Refining a nanobody against a Paracoccus OB-fold protein

The target was an OB-fold nucleic acid binding domain-containing protein from Paracoccus, possibly a single domain of it. The starting design, a nanobody of 121 residues, had no reliably modelled position on that target. All structures and binding outcomes here were predicted by computation, with no measured affinities behind them.

Target sequence: MLYCPLPGRRRHPLHAPADTGAGDWSGFEDELTSLDATITDLALSGRNPSLQVRARDGLNWTIELVSRDRMLSAGLTERLAAPGDAVSVTGRLSRNTSDTHIKALRLTIAGRAFELFPEELAEG

Starting nanobody: QVQLQESGGGLEQPGGSLRLSCATSGVDLRIRFMGWYRQAPGKQRELVATFIGEGNIYYADFVEGRFTISRDNAKNTVYLQMNGLRPEDTAVYYCHALAVDSPRKENLHYWGQGTQVTVSS

Co-folded model of the target and the binder:
Amino acid sequence: MLYCPLPGRRRHPLHAPADTGAGDWSGFEDELTSLDATITDLALSGRNPSLQVRARDGLNWTIELVSRDRMLSAGLTERLAAPGDAVSVTGRLSRNTSDTHIKALRLTIAGRAFELFPEELAEG
Amino acid sequence: QVQLQESGGGLEQPGGSLRLSCATSGVDLRIRFMGWYRQAPGKQRELVATFIGEGNIYYADFVEGRFTISRDNAKNTVYLQMNGLRPEDTAVYYCHALAVDSPRKENLHYWGQGTQVTVSS
Repeated sequence: MLYCPLPGRRRHPLHAPADTGAGDWSGFEDELTSLDATITDLALSGRNPSLQVRARDGLNWTIELVSRDRMLSAGLTERLAAPGDAVSVTGRLSRNTSDTHIKALRLTIAGRAFELFPEELAEG
Repeated sequence: QVQLQESGGGLEQPGGSLRLSCATSGVDLRIRFMGWYRQAPGKQRELVATFIGEGNIYYADFVEGRFTISRDNAKNTVYLQMNGLRPEDTAVYYCHALAVDSPRKENLHYWGQGTQVTVSS
């Protein structure tokens, strides 16, 4: 048994590290959605890179990004983004509709485009 | 395709009331957002109120409890009840939906033509 939880008998941490896989699309819709926004806060370092943005329509969104390694491969660095920058994102919405949360496939910051998951935009 | 048609705008006195209606057609798919925006002359369009998914509702801070969004799914109609109207509420009010476009497999933004609300003293 890989993990067979027995009530009251576990001897290991109940949580895993907060590091999430960049390609985990479970919990996200299959459909693509695009929105335009302005950056209000950034969390680009650490385990769960994200942007907080205010969409031009007034709603606040969390844009989930990718691992630091994938961000660097796409050319997205901390120096290319700041609060007040315009951002456009194409991604998949969280299936939890009370959660204004989009996982980015592609984004444009201050006119510069970043392809975070070019493989996911291919159509067969 | 989604088609949106607003009605119910008009001229009112401060403190008055209006009820806006938005009839939807061609929408039998997943609607993620459905609600109301407004645009005053010389200003950017701003969100007033919207349904988010099945039951969550967002109101902009400037609404201050004066407006109520509701819907009648049998009539495919969404409403904005506007009470306590003020001159600064003067704007074109637009119905909006974020809904699946099945041919593109995308959520797209859909807009009505707008209905004018004018509040004067």

Residues are numbered sequentially along each chain, without an antibody numbering scheme. Each candidate carried one replacement in the binder and was compared with the baseline, the best design up to that point.

Candidate 1. With valine in place of Gly53, in CDR2, predicted engagement of the target waned. Valine added a branched side chain and restricted a flexible backbone, but neither design settled into a credible pose, so no contact could explain the decline.

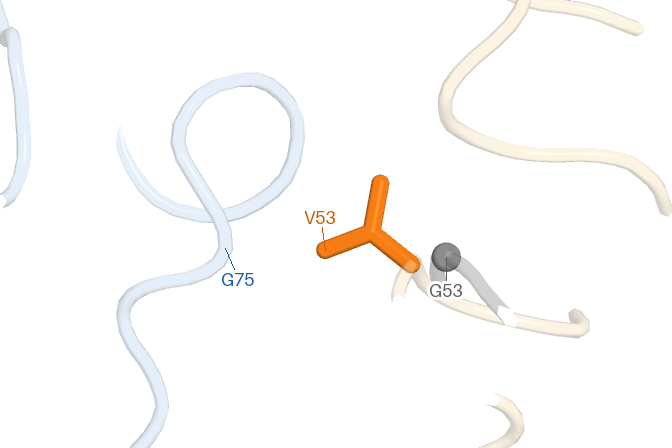
Valine in place of Gly53 near target Gly75, with the old binder laid onto the new pose; close-ups show old side chains gray, new ones orange and target residues blue. The close-ups each come from a single predicted structure, whose polar contacts are dashed; the text goes by what most predictions agree on, which may be fewer bonds.

Candidate 2. Glutamate in place of Leu98, in CDR3, loosened the binder's predicted hold. A hydrophobic side chain became a charged one, though with the placement uncertain before and after, the cause remained open.

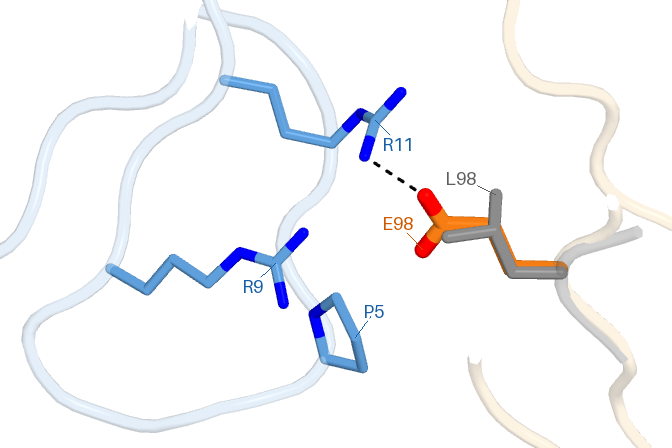
Glutamate in place of Leu98 near target Pro5, Arg9 and Arg11, with the old binder laid onto the new pose.

Candidate 3. With asparagine in place of Arg30, in CDR1, the computed bond with the target was weaker than in the baseline. The replacement shortened the side chain and removed its positive charge. No dependable pose showed what had been lost.

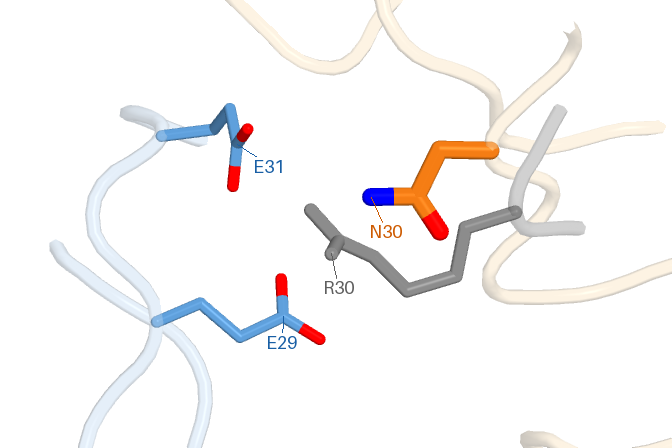
Asparagine in place of Arg30, with target Glu29 and Glu31.

Candidate 4. Modelled engagement waned with glycine in place of Arg30. This removed the side chain altogether and freed the loop's backbone, and the binder still found no definite position.

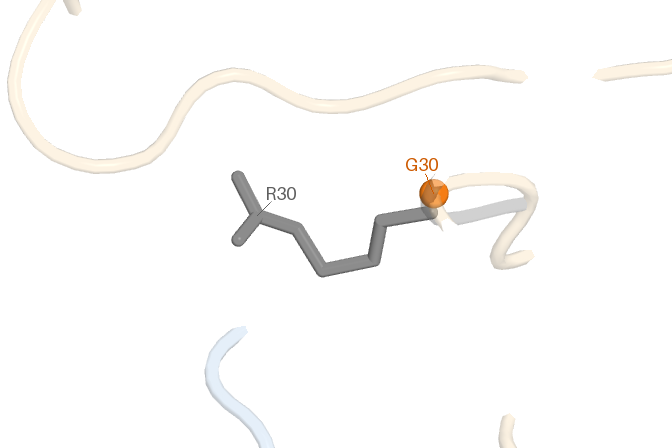
Glycine in place of Arg30, with the old binder laid onto the new pose and no target residue close enough to draw.

Candidate 5. With lysine in place of Arg30, the predicted hold loosened. Lysine kept the charge, which suggested that arginine's reach or its broad guanidinium group mattered too. The pose was again too uncertain to confirm this, and the starting design remained the baseline.

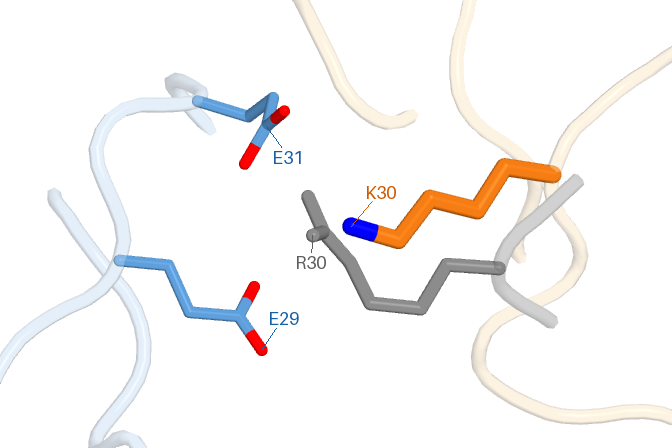
Lysine in place of Arg30, with target Glu29 and Glu31.

Candidate 6. Methionine in place of Glu106, in CDR3, gave a stronger predicted bond than the baseline had. The binder now took up a credible pose, in which Met106 just grazed target Glu31 and Leu32. So light a touch suggested that the benefit came largely from removing a negative charge beside an acidic stretch of the target. This candidate became the baseline.

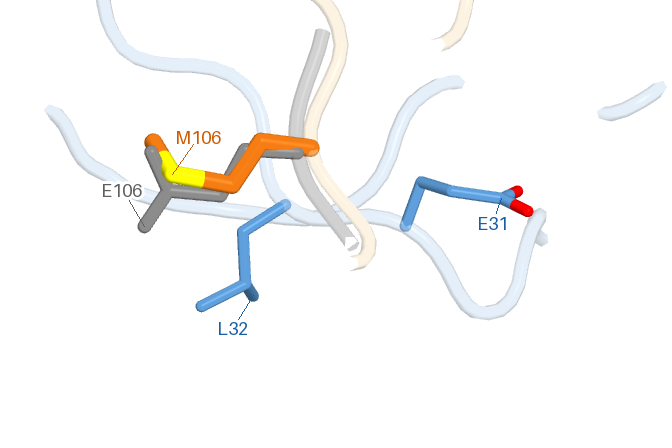
Methionine in place of Glu106, with target Glu31 and Leu32.

Candidate 7. Computed engagement persisted about unchanged with arginine in place of Lys105, in CDR3. Either residue hydrogen-bonded to target Leu32 backbone to backbone, an interaction that did not involve the side chain. Lys105 was retained.

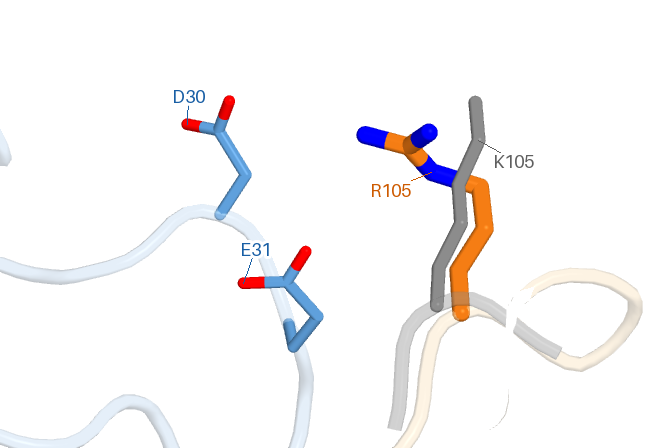
Arginine in place of Lys105, with target Asp30 and Glu31.

Candidate 8. With arginine in place of Asn56, in CDR2, the predicted hold tightened greatly. Asparagine had rested against target Ser98. Arginine did so too and added a hydrogen bond to that residue's backbone, while binder Ile52 also came to lie against Ser98. A long, positive side chain plausibly suited this polar loop, which includes target Asp99. Arg56 joined Met106 in the baseline.

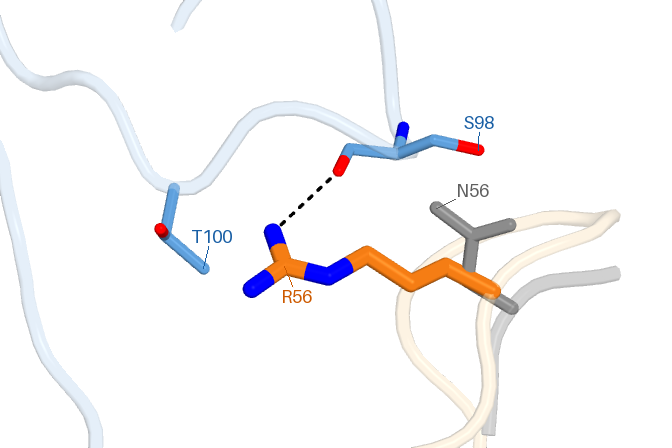
Arginine in place of Asn56, with target Ser98 and Thr100.

Candidate 9. With tyrosine in place of Asn107, in CDR3, the modelled bond was stronger than in the baseline. Asparagine had hydrogen-bonded to target Glu29 and Thr33, leaned on Thr33 and paired its backbone with that of Leu32. Tyrosine gave up the hydrogen bond to Thr33 but kept the rest, and spread against Glu29, Glu31 and Leu93 as well. Binder Met106 also settled onto target Leu32. The ring's wider coverage apparently outweighed the lost bond, and Tyr107 was carried forward.

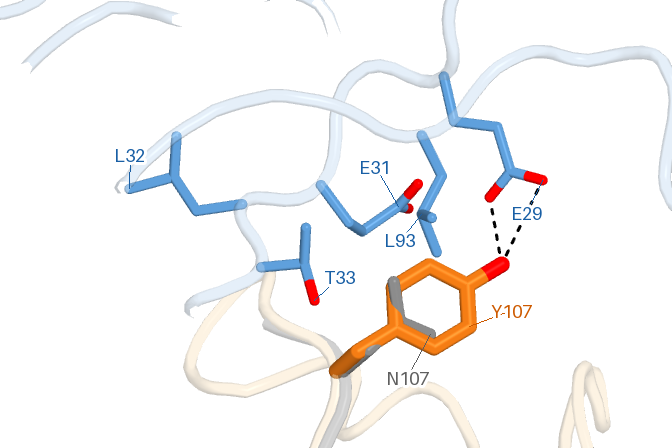
Tyrosine in place of Asn107, with target Glu29, Glu31, Leu32, Thr33 and Leu93.

Candidate 10. Predicted engagement waned sharply with serine in place of Gly53. Glycine had formed a hydrogen bond between its backbone and that of target Thr97, whereas serine merely pressed against Thr97. The pose shifted, and binder Ile52 came away from target Ser98 and Thr100. Even a small side chain seemed to prevent the backbones from pairing.

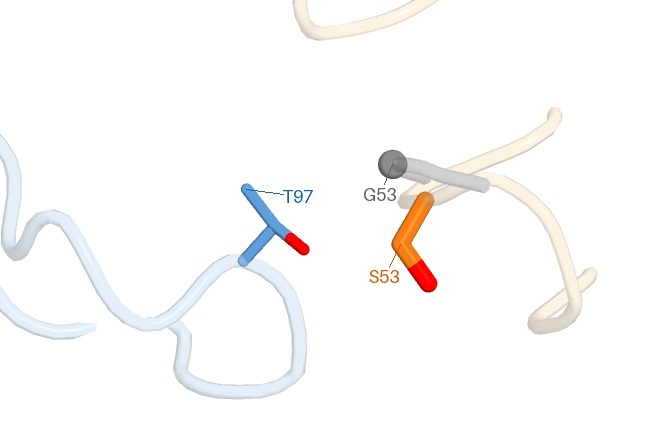
Serine in place of Gly53 near target Thr97, with the old binder laid onto the new pose.

Candidate 11. With glycine in place of Tyr107, the computed hold loosened greatly. The backbone bond to target Leu32 survived, but the hydrogen bond to Glu29 and all the ring's packing vanished. Elsewhere, binder Arg32 lost its bond to the backbone of target Asp99, and binder Arg56 and Met106 no longer packed against their partners. The ring probably steadied the interface well beyond its own site.

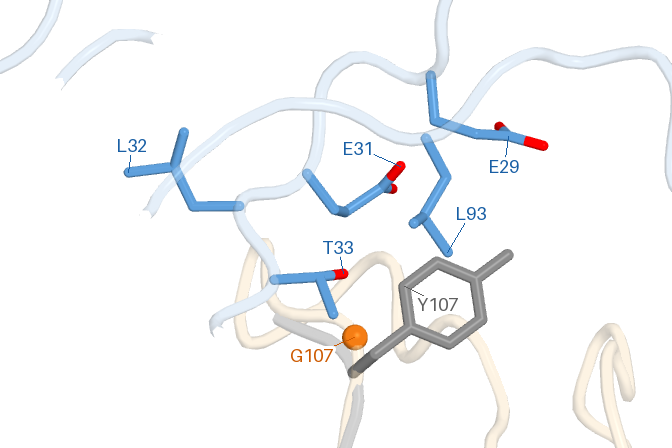
Glycine in place of Tyr107, with target Glu29, Glu31, Leu32, Thr33 and Leu93.

Candidate 12. Proline in place of Gly53 made the predicted bond far weaker than in the baseline. The design that had paired with the backbone of target Thr97 now had no reliable pose. Proline has no amide hydrogen to donate and locks the backbone, and either property could have spoiled that pairing.

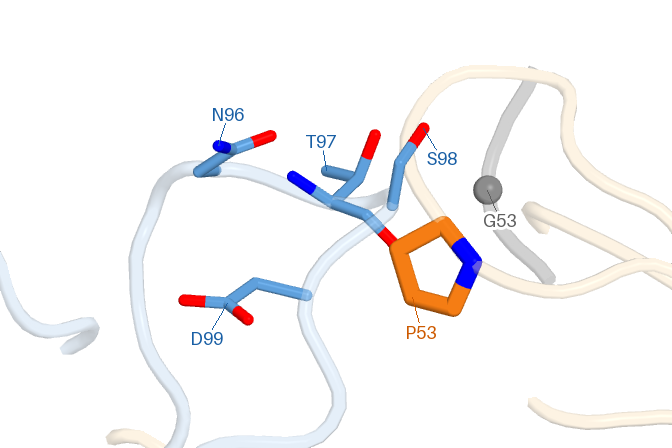
Proline in place of Gly53, laid onto the earlier pose, with target Asn96, Thr97, Ser98 and Asp99.

Candidate 13. Modelled engagement fell steeply with phenylalanine in place of Gly53. The binder could no longer be placed with confidence, presumably because a ring did not fit where glycine had met target Thr97. Valine, serine, proline and phenylalanine had all fared worse here, which pointed to a need for glycine's small size or backbone freedom.

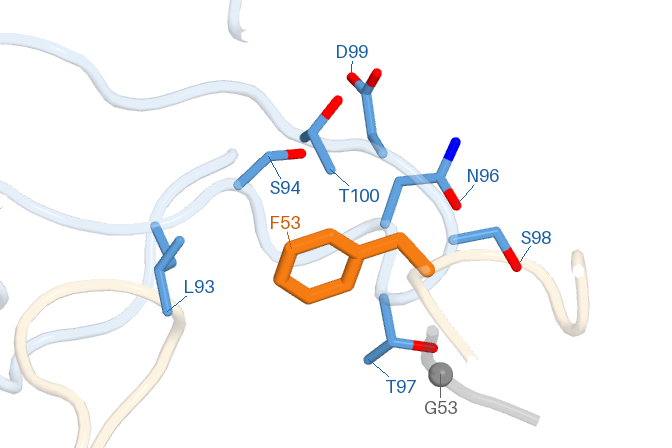
Phenylalanine in place of Gly53, laid onto the earlier pose, with target Leu93, Ser94 and the stretch from Asn96 to Thr100.

Candidate 14. With alanine in place of Val100, in CDR3, the predicted hold was essentially unchanged. Alanine lay against target Glu31 as valine had, so a methyl group seemed sufficient. Binder Met106 lost its packing on target Leu32, and binder Tyr107 its packing on Thr33, at no evident cost. Val100 stayed.

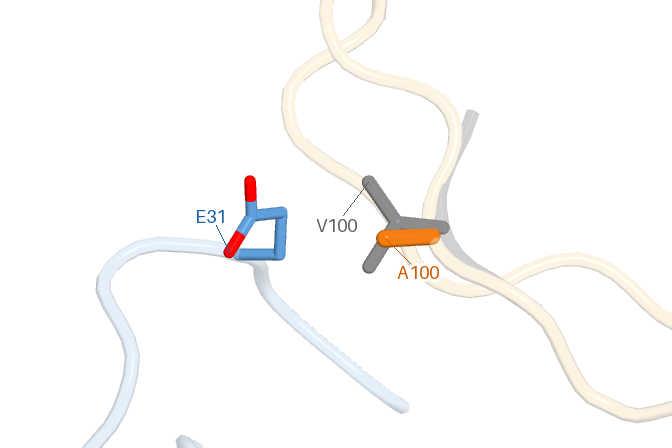
Alanine in place of Val100 near target Glu31, with the old binder laid onto the new pose.

Candidate 15. With valine in place of Tyr58, in CDR2, the computed bond was about as strong as in the baseline. Valine took over the contact with target Leu59, although binder Tyr107 eased off target Thr33. The leucine appeared to need a hydrophobic neighbor, not necessarily an aromatic one. The baseline kept Tyr58.

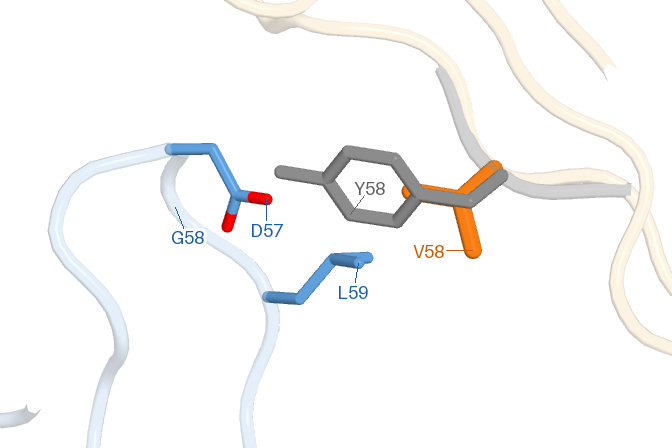
Valine in place of Tyr58, with target Asp57, Gly58 and Leu59.

Candidate 16. Predicted engagement stayed much the same with lysine in place of Arg56. Lysine still rested on target Ser98 but lacked arginine's hydrogen bond to its backbone. The earlier gain over asparagine therefore probably owed more to length and positive charge than to that bond. Arg56 remained.

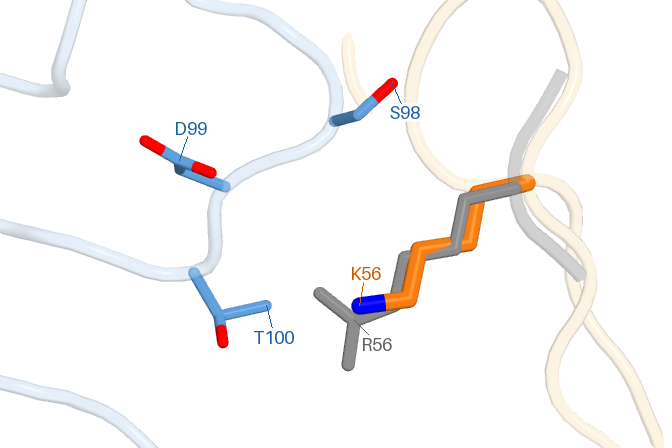
Lysine in place of Arg56, with target Ser98, Asp99 and Thr100.

Candidate 17. With serine in place of Tyr58, the modelled hold loosened. Serine hardly reached target Leu59, which tyrosine had covered. Binder Ile52 picked up contact with that leucine, but framework Tyr37 of the binder lost its hydrogen bond to target Asp57. Unlike valine, serine was probably too small and polar for the position.

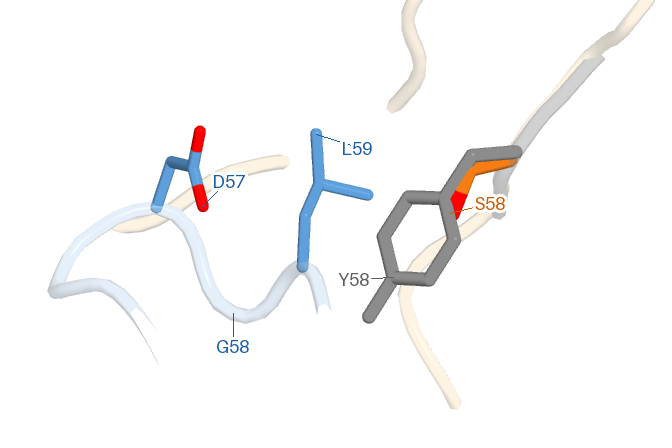
Serine in place of Tyr58, with target Asp57, Gly58 and Leu59.

Candidate 18. With phenylalanine in place of Val100, the predicted bond was far weaker than in the baseline. The ring still touched target Glu31, and binder Met106 and Tyr107 made new contacts with target Thr33. However, binder Arg30 lost its salt bridge to target Glu29, binder Arg32 its bond to the Asp99 backbone, and binder Lys105 its backbone pairing with Leu32. Since alanine had been tolerated, the extra bulk most likely pushed these partners apart.

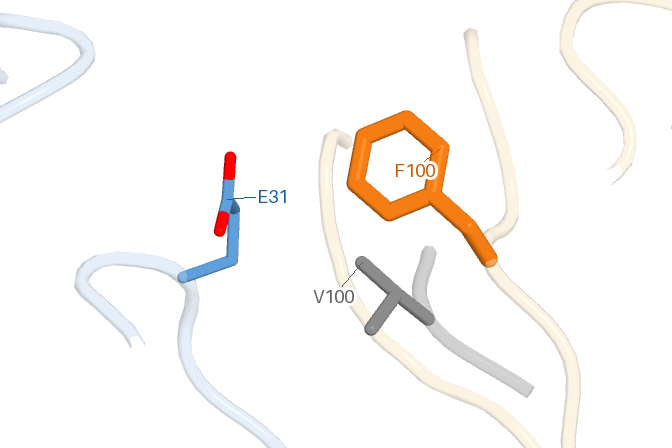
Phenylalanine in place of Val100 near target Glu31, with the old binder laid onto the new pose.

The best design overall was candidate 9, which carried methionine in place of Glu106, arginine in place of Asn56 and tyrosine in place of Asn107. It had a confidently modelled interface and was predicted to bind far better than the starting design.

Final nanobody: QVQLQESGGGLEQPGGSLRLSCATSGVDLRIRFMGWYRQAPGKQRELVATFIGEGRIYYADFVEGRFTISRDNAKNTVYLQMNGLRPEDTAVYYCHALAVDSPRKMYLHYWGQGTQVTVSS

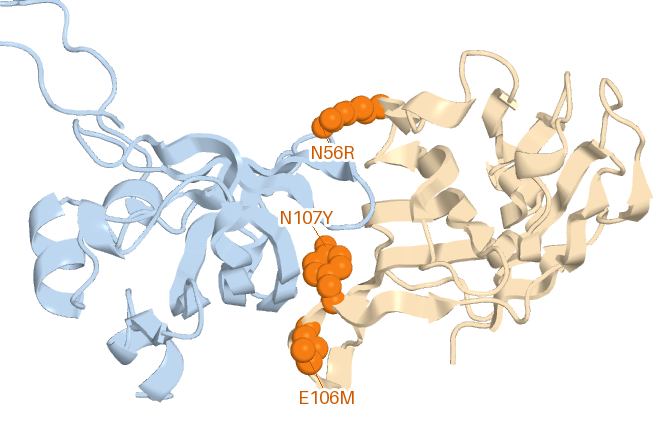
The final complex, with the target pale blue, the binder pale orange and the side chains that differ from the start as orange spheres.

At the target's acidic Glu29 and Glu31, the predictions favored arginine at binder position 30, which formed salt bridges to both in the final model. They also favored tyrosine at 107, for its broad packing and its bond to Glu29, uncharged methionine at 106, and a small side chain at 100. Lysine or arginine served at 105, where the backbone made the contact.

Along the target loop around Thr97 and Ser98, the predictions favored glycine at binder position 53 and a long, positive side chain at 56. Against target Leu59, they favored a hydrophobic surface at 58, from tyrosine or valine.

Other binder residues carried part of the modelled interface but were never varied. Arg32 linked target Glu29 to the backbone of the same loop, Ile52 lay on Ser98 and Thr100, Phe33 covered Leu59, Trp61 and Thr100, and framework Tyr37 and Leu47 met Asp57. The choices to avoid, on these predictions, were a side chain at 53, a large ring at 100, glutamate at 98 or 106, serine at 58, and giving up Arg30 or the ring at 107.